Substitutions in an antibody Fv modelled against an archaeal DUF4258 protein

The target, a DUF4258 domain-containing protein from Archaea: MIVARRILYTRHARQRMILRGISEREVNDALRKGIKRTQDGKIVVSYMYFEVVYVVRGEDVWVITVQFRW

The starting Fv, heavy and light chains: VH: EVQLVQSGPELKKPGASVKVSCKASGYTSTSYTINWVRQAPGQGLEWMGWIDTGDGAPTYADDFKGRFVFSLDTSVSTAYLQISSLKAEDTAVYYCEREDLDDNWGQGTLVTVSS VL: DIQVTQSPSSLSASVGDRVTITCITSTDVVNFLNWYQQKPGKVPKLLISGGSVLQPGVPSRFSGSGSGTDFTLTISSLQPEDVATYYCLQFNGGLVTFGQGTKVEIK

Computed backbone of the complex, before any changes:
Amino acid sequence: MIVARRILYTRHARQRMILRGISEREVNDALRKGIKRTQDGKIVVSYMYFEVVYVVRGEDVWVITVQFRW
Amino acid sequence: EVQLVQSGPELKKPGASVKVSCKASGYTSTSYTINWVRQAPGQGLEWMGWIDTGDGAPTYADDFKGRFVFSLDTSVSTAYLQISSLKAEDTAVYYCEREDLDDNWGQGTLVTVSS
Amino acid sequence: DIQVTQSPSSLSASVGDRVTITCITSTDVVNFLNWYQQKPGKVPKLLISGGSVLQPGVPSRFSGSGSGTDFTLTISSLQPEDVATYYCLQFNGGLVTFGQGTKVEIK
């Protein structure tokens, strides 16, 4: 399902992932298994201890940022 | 529609300090990073580091650890670059920049350090 | 530190020519590499994200390819307004590194 879309990362998202120790695999898990909501035209998925903020553009999922849930 | 507006040009003597401001405007619901980039006259772009607006944590490239300090005043949506003990080689245009899906660059601040 | 080597440092080409600029990184950066354009007297502008994705409003004559350590920016038919300095930027590690730039001129 979601695995068919290419997952791309903005520079900001990559910087946050590195700072906070959130791997690409964990983001992929969040996109597949997390609970989604819409906020300000973006999709926020909550999974475990963090959230992924993303948009869909065409065939691509663009990860805009990651954030801790607290 | 995010805009970054920087403070005006600075003329300084060696040994002085300067503080460049970068005010963000436009609507945003999430925290972001503000990045600082230096360009000496006629030279290429150098990444200096960045500051996370969510927790105020700065990250510096190795060549910029020391005299360069990034800070925030979130009450006025403004990031700052302070350079202490200015040297002639600090003469450059200093840009602030943020990137999510689109990039946004400040207009640049020329800092000139001369005797 | 991840080193980024951009080549050539400058080039001169005719309108309509195909132009190729390369970036080679010292370690695998996957696809965490962007391309920027800086026209004379202007601020830099993001052209290509993630090695290959054109930003909105960027002419289709620009394309990016590659992954890992070898990346290429191509201008399929050089136009007068493409006179600029082009930079690649890697962001795979905790530090961000620009290539040294490629100055493109019309002969």

The site centered on an arginine-rich target helix carrying Arg11, His12, Arg14, Gln15, Arg16 and Arg20, beside strands bearing Val55, Arg57, Trp62 and Ile64. The heavy chain met the helix with acidic and polar side chains and the strands with Leu101, while light Phe32 and Phe91 lay against target Arg14. Numbering is sequential along each chain. All structures and effects described here are predictions from a structural model, plausible but untested by experiment.

1. Light p.Val53Thr with light p.Phe91Tyr ranked about level with the parent sequence. Thr53, in CDR-L2, rested on target Trp62 as the similarly shaped valine had. Tyr91, in CDR-L3, kept the ring against target Arg11 and Arg14. The packing survived, and the mutant was not retained.

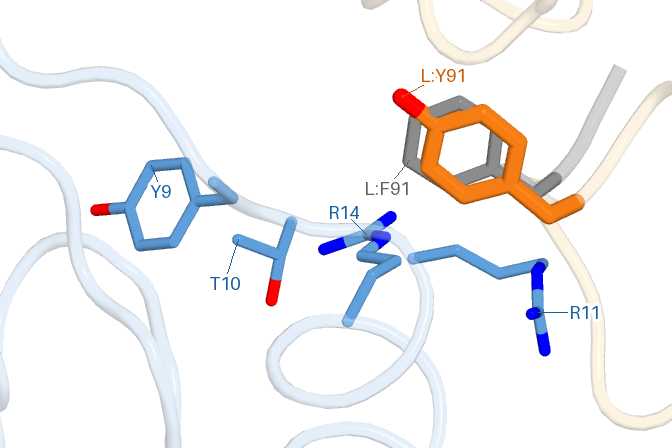
Light p.Phe91Tyr beside target Tyr9, Thr10, Arg11 and Arg14, with the old side chain in gray, the new in orange and the target in blue. The close-ups each come from a single predicted structure, whose polar contacts are dashed; a bond that most other predictions lack is treated as absent in the text.

2. Light p.Phe91Tyr alone left the ranking essentially unchanged and was set aside. The ring again lay against target Arg11 and Arg14, as aromatic faces often do with arginine. The added hydroxyl appeared to be tolerated without contributing in this background.

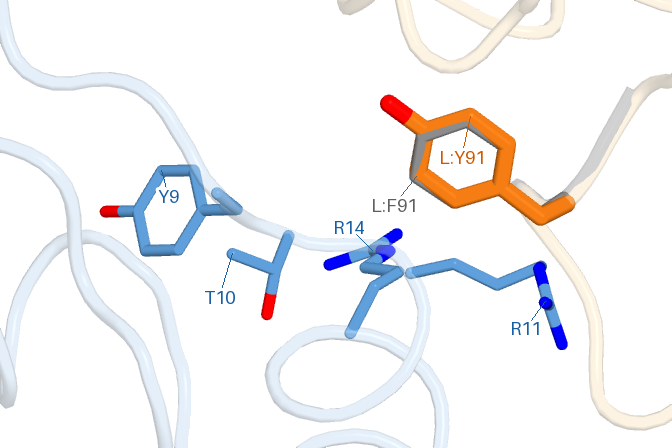
Light p.Phe91Tyr with target Tyr9, Thr10, Arg11 and Arg14.

3. Heavy p.Ser31Leu with light p.Ser49Thr scored on a par with the parent sequence, which stayed in place. In CDR-H1, leucine gave up the serine's hydrogen bond to target Arg16 and only grazed target His12 and Thr65. Light Thr49, in the framework, remained against target Trp62. The lost bond therefore seemed dispensable.

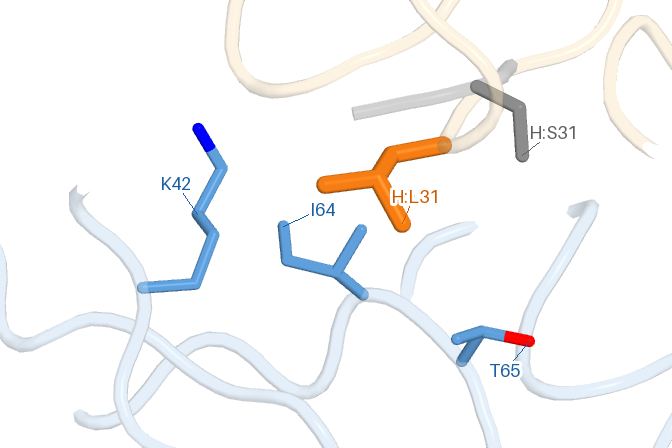
Heavy p.Ser31Leu near target Lys42, Ile64 and Thr65, with the old binder superposed on the new pose.

4. Heavy p.Tyr27Phe was neither favored nor disfavored, and was not kept. The CDR-H1 tyrosine had merely brushed target Asp40, and phenylalanine made no lasting contact. Heavy Ser29 also lost its hydrogen bond to that aspartate, suggesting that this edge of the interface mattered little.

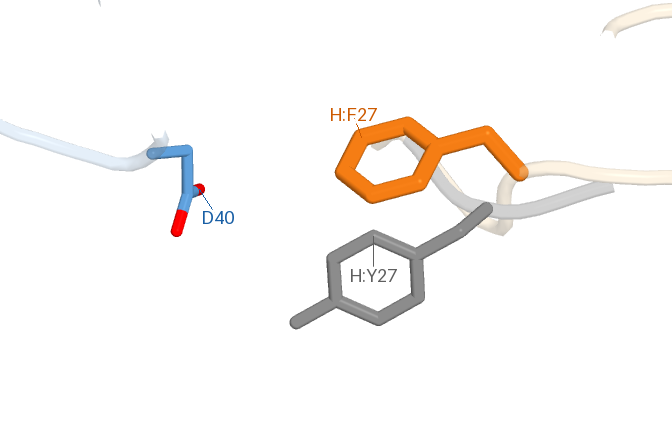
Heavy p.Tyr27Phe near target Asp40.

5. Heavy p.Ser31Thr, heavy p.Leu101Ser and light p.Gly93Leu together ranked lower and were dropped. Heavy Thr31 still bonded to target Arg16, and light Leu93 scarcely reached the target. In CDR-H3, however, Leu101 had packed against target Val55, Arg57, Trp62 and Ile64, whereas serine offered only a backbone hydrogen bond to Arg57. Vacating this largely hydrophobic patch was the likeliest cost, although it was not tested alone.

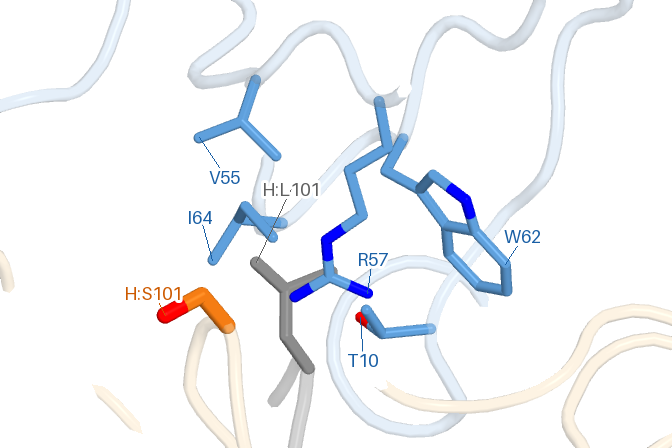
Heavy p.Leu101Ser with target Thr10, Val55, Arg57, Trp62 and Ile64.

6. Heavy p.Leu101Lys, light p.Phe32Ile and light p.Asn92His were strongly disfavored by the calculation and discarded. No reliable pose emerged, so only the old contacts could be read. Lysine would bring positive charge to the hydrophobic patch beside target Arg57. Isoleucine removed the CDR-L1 ring that had covered target Tyr9, Arg14 and Glu24, and histidine replaced a hydrogen-bond partner of Arg14. Any of these could have contributed.

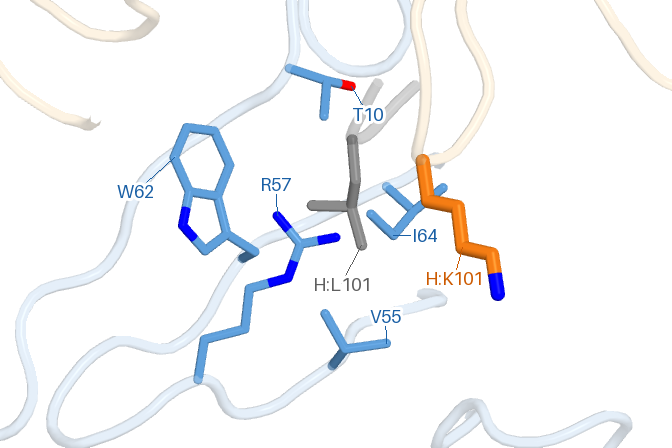
Heavy p.Leu101Lys with target Thr10, Val55, Arg57, Trp62 and Ile64.

7. Heavy p.Glu99Ser, light p.Phe32Leu and light p.Phe91Leu scored far below the parent sequence, which stood. The model could not place this mutant with confidence. Heavy Glu99, in CDR-H3, had packed on target Arg11 and formed a salt bridge with it, and both light-chain rings had flanked target Arg14. Stripping so much from around these arginines at once may explain the result.

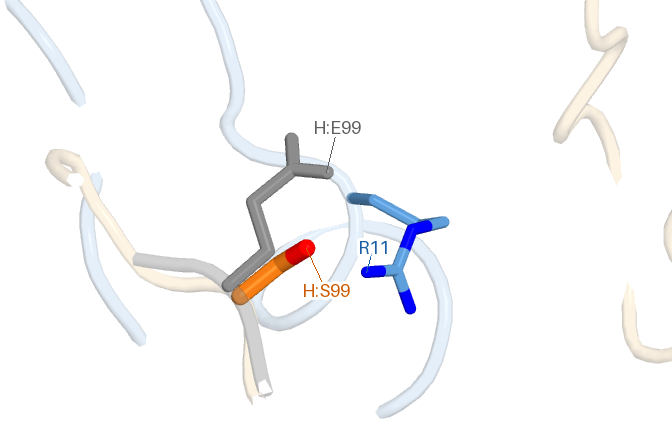
Heavy p.Glu99Ser near target Arg11, with the mutant superposed on the earlier pose.

8. Light p.Ser52Asp ranked higher and became the parent sequence. The CDR-L2 serine had hardly reached target Arg6, whereas aspartate formed a salt bridge with it. This new charge pair probably explained the gain, which came despite the loss of contacts from heavy Ser29 to target Asp40 and heavy Trp47 to target Arg11.

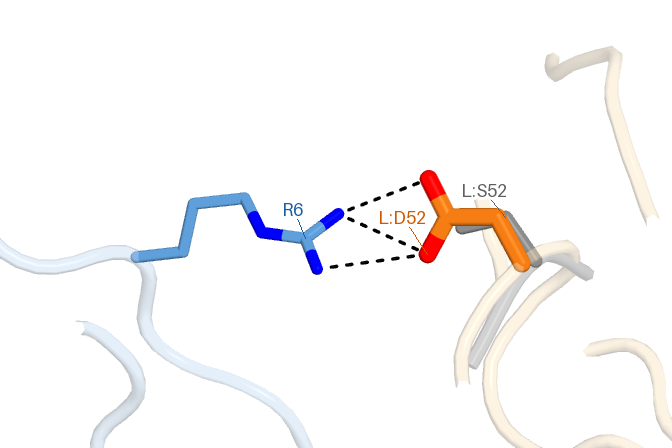
Light p.Ser52Asp with target Arg6.

9. Heavy p.Thr33Phe, heavy p.Glu97Trp and light p.Gly93Ile were expected to hurt greatly and were not kept. Heavy Phe33, in CDR-H1, spread across target His12, Gln15, Arg16 and Leu19, but heavy Asn35 and Asp52 lost contacts with the same helix. Heavy Trp97 packed on target Arg11 in place of a salt bridge, while light Ile93 remained peripheral. Bulk had plausibly disturbed a close polar fit.

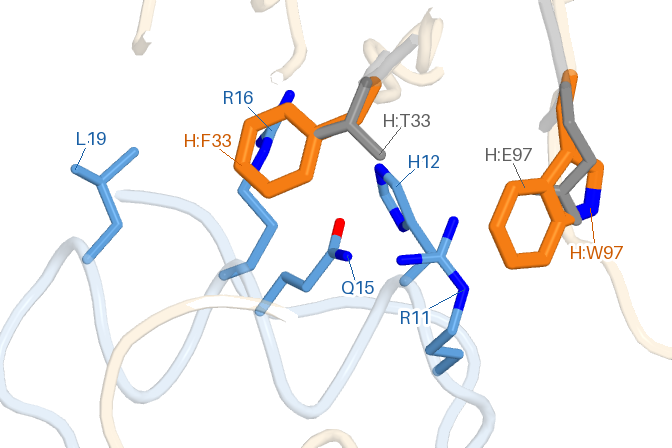
Heavy p.Thr33Phe and p.Glu97Trp with target Arg11, His12, Gln15, Arg16 and Leu19.

10. Heavy p.Asp100Leu ranked far lower, gave no dependable pose and was dropped. The aspartate had made only glancing contact with target Thr10, His12 and Ile64, so direct contacts did not explain the effect. It may have shaped CDR-H3 or supplied useful negative charge near a basic surface.

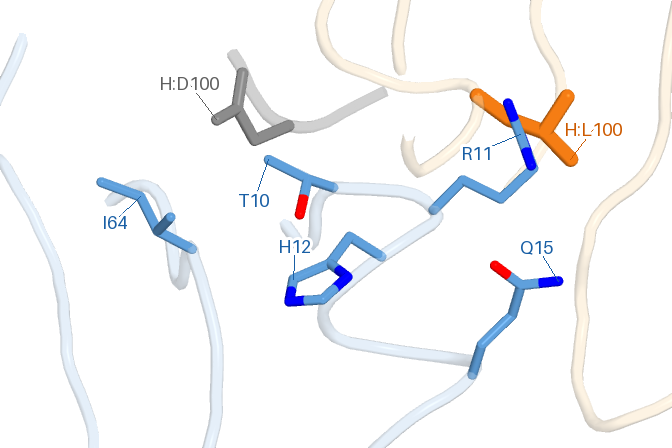
Heavy p.Asp100Leu near target Thr10, Arg11, His12, Gln15 and Ile64, with the mutant superposed on the earlier pose.

11. Heavy p.Ser31Gln, light p.Ser49Trp and light p.Phe91Gln scored far below the parent sequence and were set aside. Heavy Gln31 still bonded to target Arg16, and light Trp49 extended from target Trp62 to Leu8, Tyr9 and Thr10. Light Gln91 gained a hydrogen bond to target Arg11 but lost the packing on Arg14, and several heavy-chain contacts with the helix lapsed. The missing ring or crowding by tryptophan may have outweighed the new contacts.

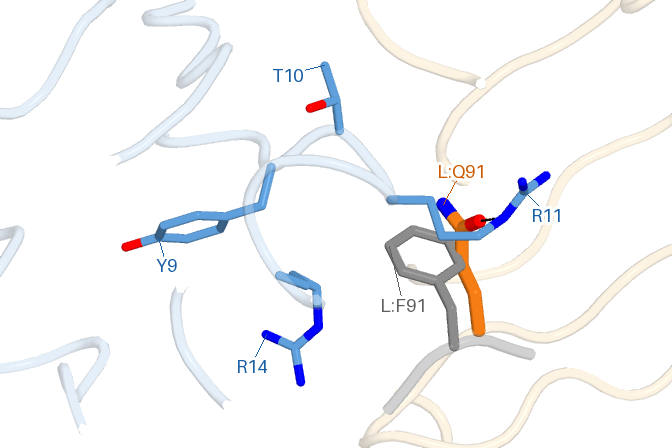
Light p.Phe91Gln with target Tyr9, Thr10, Arg11 and Arg14.

12. Heavy p.Asn35Gln with heavy p.Asp52Gly made no appreciable difference and was not retained. Gln35 kept the hydrogen bond to target Gln15 and packed on target Arg11 instead of bonding to it. In CDR-H2, glycine surrendered salt bridges to target Arg16 and Arg20. Heavy Asp55, however, now paired with Arg16 and packed on target Leu19, which may have compensated.

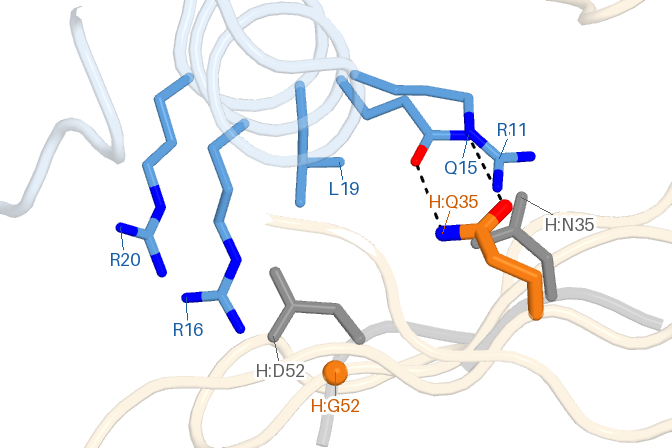
Heavy p.Asn35Gln and p.Asp52Gly with target Arg11, Gln15, Arg16, Leu19 and Arg20.

13. Heavy p.Glu99Arg with light p.Asn92Trp was heavily disfavored and discarded. No trustworthy complex was obtained. Arginine would set a positive charge against target Arg11, where glutamate had formed a salt bridge, making repulsion a reasonable suspect. Tryptophan also replaced the CDR-L3 hydrogen bond to target Arg14 with a very large ring, and the effects could not be separated.

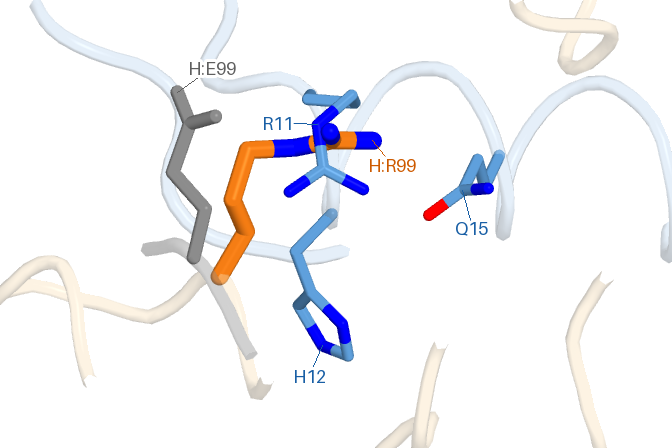
Heavy p.Glu99Arg near target Arg11, His12 and Gln15, with the mutant superposed on the earlier pose.

14. Light p.Asn31Arg ranked alongside the parent sequence, which was kept. The CDR-L1 asparagine had only skimmed target Leu8, and arginine brought a like charge near target Arg6. This carried no evident penalty, perhaps because a flexible side chain at the rim can stay solvated.

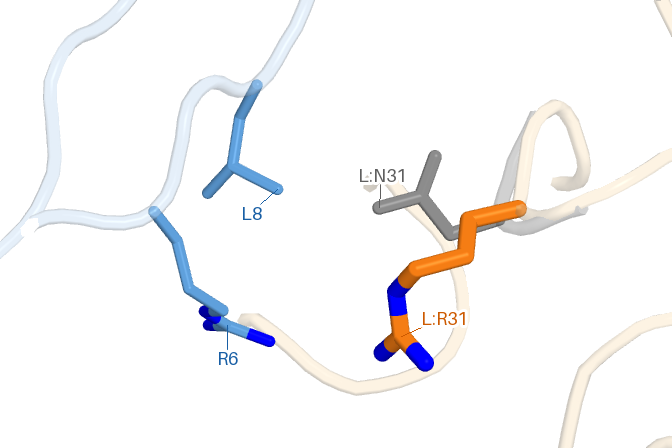
Light p.Asn31Arg with target Arg6 and Leu8.

15. Heavy p.Thr33Ser, heavy p.Glu99Asn and light p.Phe91Tyr scored above the parent sequence and replaced it. Heavy Ser33 kept the hydrogen bond to target His12 but shed the packing. Heavy Asn99 lost the salt bridge to target Arg11, yet still packed on it and made a backbone-to-backbone hydrogen bond with His12. Light Tyr91 retained its packing and now bonded to the backbone of target Tyr9. Because tyrosine alone had been neutral, the gain probably depended on the heavy-chain changes or on the combination. Negative charge at heavy position 99 was evidently not essential.

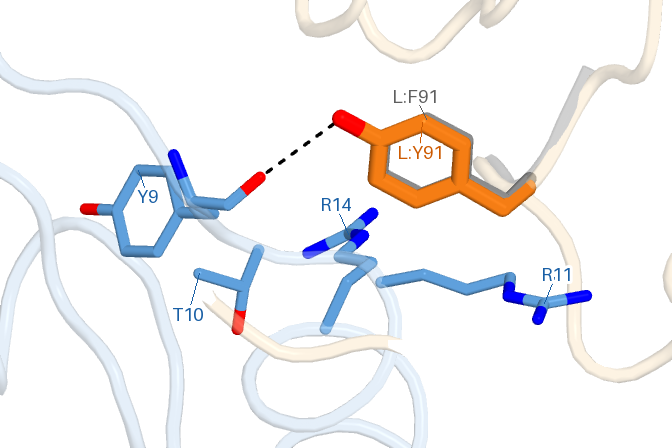
Light p.Phe91Tyr with target Tyr9, Thr10, Arg11 and Arg14.

16. Light p.Val29Ile with light p.Asn92Phe was favored by the calculation and carried forward. Neither residue at position 29, in CDR-L1, steadily touched the target. Phe92 kept the backbone hydrogen bond to target Arg14 and exchanged the side-chain bond for packing on that arginine. This ring contact was the more direct explanation, though isoleucine might have helped seat the loops. Histidine and tryptophan at position 92 had appeared only alongside other disruptive candidates, so they did not show whether any ring would serve.

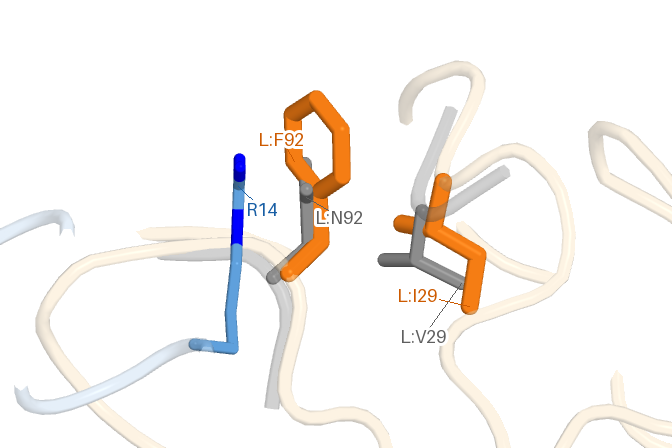
Light p.Asn92Phe and p.Val29Ile with target Arg14.

This mutant was the best design, ranking far above the start with a confidently predicted interface. It carried heavy p.Thr33Ser and p.Glu99Asn, and light p.Val29Ile, p.Ser52Asp, p.Phe91Tyr and p.Asn92Phe.

The final sequence: VH: EVQLVQSGPELKKPGASVKVSCKASGYTSTSYSINWVRQAPGQGLEWMGWIDTGDGAPTYADDFKGRFVFSLDTSVSTAYLQISSLKAEDTAVYYCERNDLDDNWGQGTLVTVSS VL: DIQVTQSPSSLSASVGDRVTITCITSTDIVNFLNWYQQKPGKVPKLLISGGDVLQPGVPSRFSGSGSGTDFTLTISSLQPEDVATYYCLQYFGGLVTFGQGTKVEIK

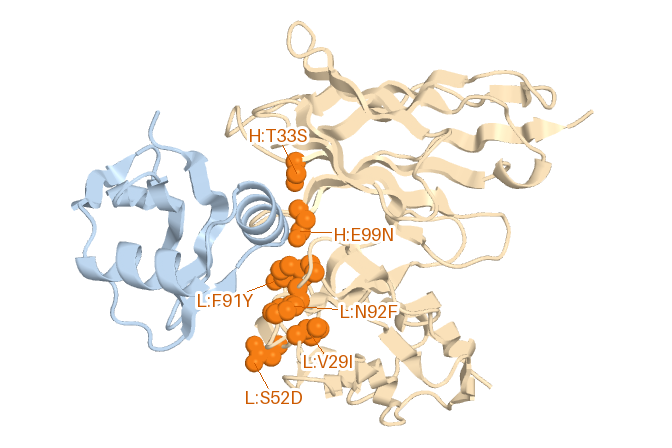
The final complex, with the target in pale blue, the binder in pale orange and side chains that differ from the start as orange spheres.

The predictions favored meeting this target's arginines with acids and aromatic rings. Light Asp52 paired with target Arg6, heavy Glu97 with Arg11, and heavy Asp52 and Asp55 with the Arg16 and Arg20 end of the helix. Light Phe32, Tyr91 and Phe92 surrounded target Arg14. Compact polar residues at heavy positions 33, 35 and 99 suited target His12, Gln15 and Arg11. Heavy Leu101 supplied hydrophobic packing on target Val55, Trp62 and Ile64, and heavy Asp100 was best preserved despite its slight contact.

The calculation disfavored mutants with positive charge at heavy 99 or 101, serine at heavy 101, bulky rings at heavy 33 and 97 or light 49, or no ring at light 32 or 91. Each of these was seen only in combination, so they mark likely risks to avoid, with the individual cause unresolved.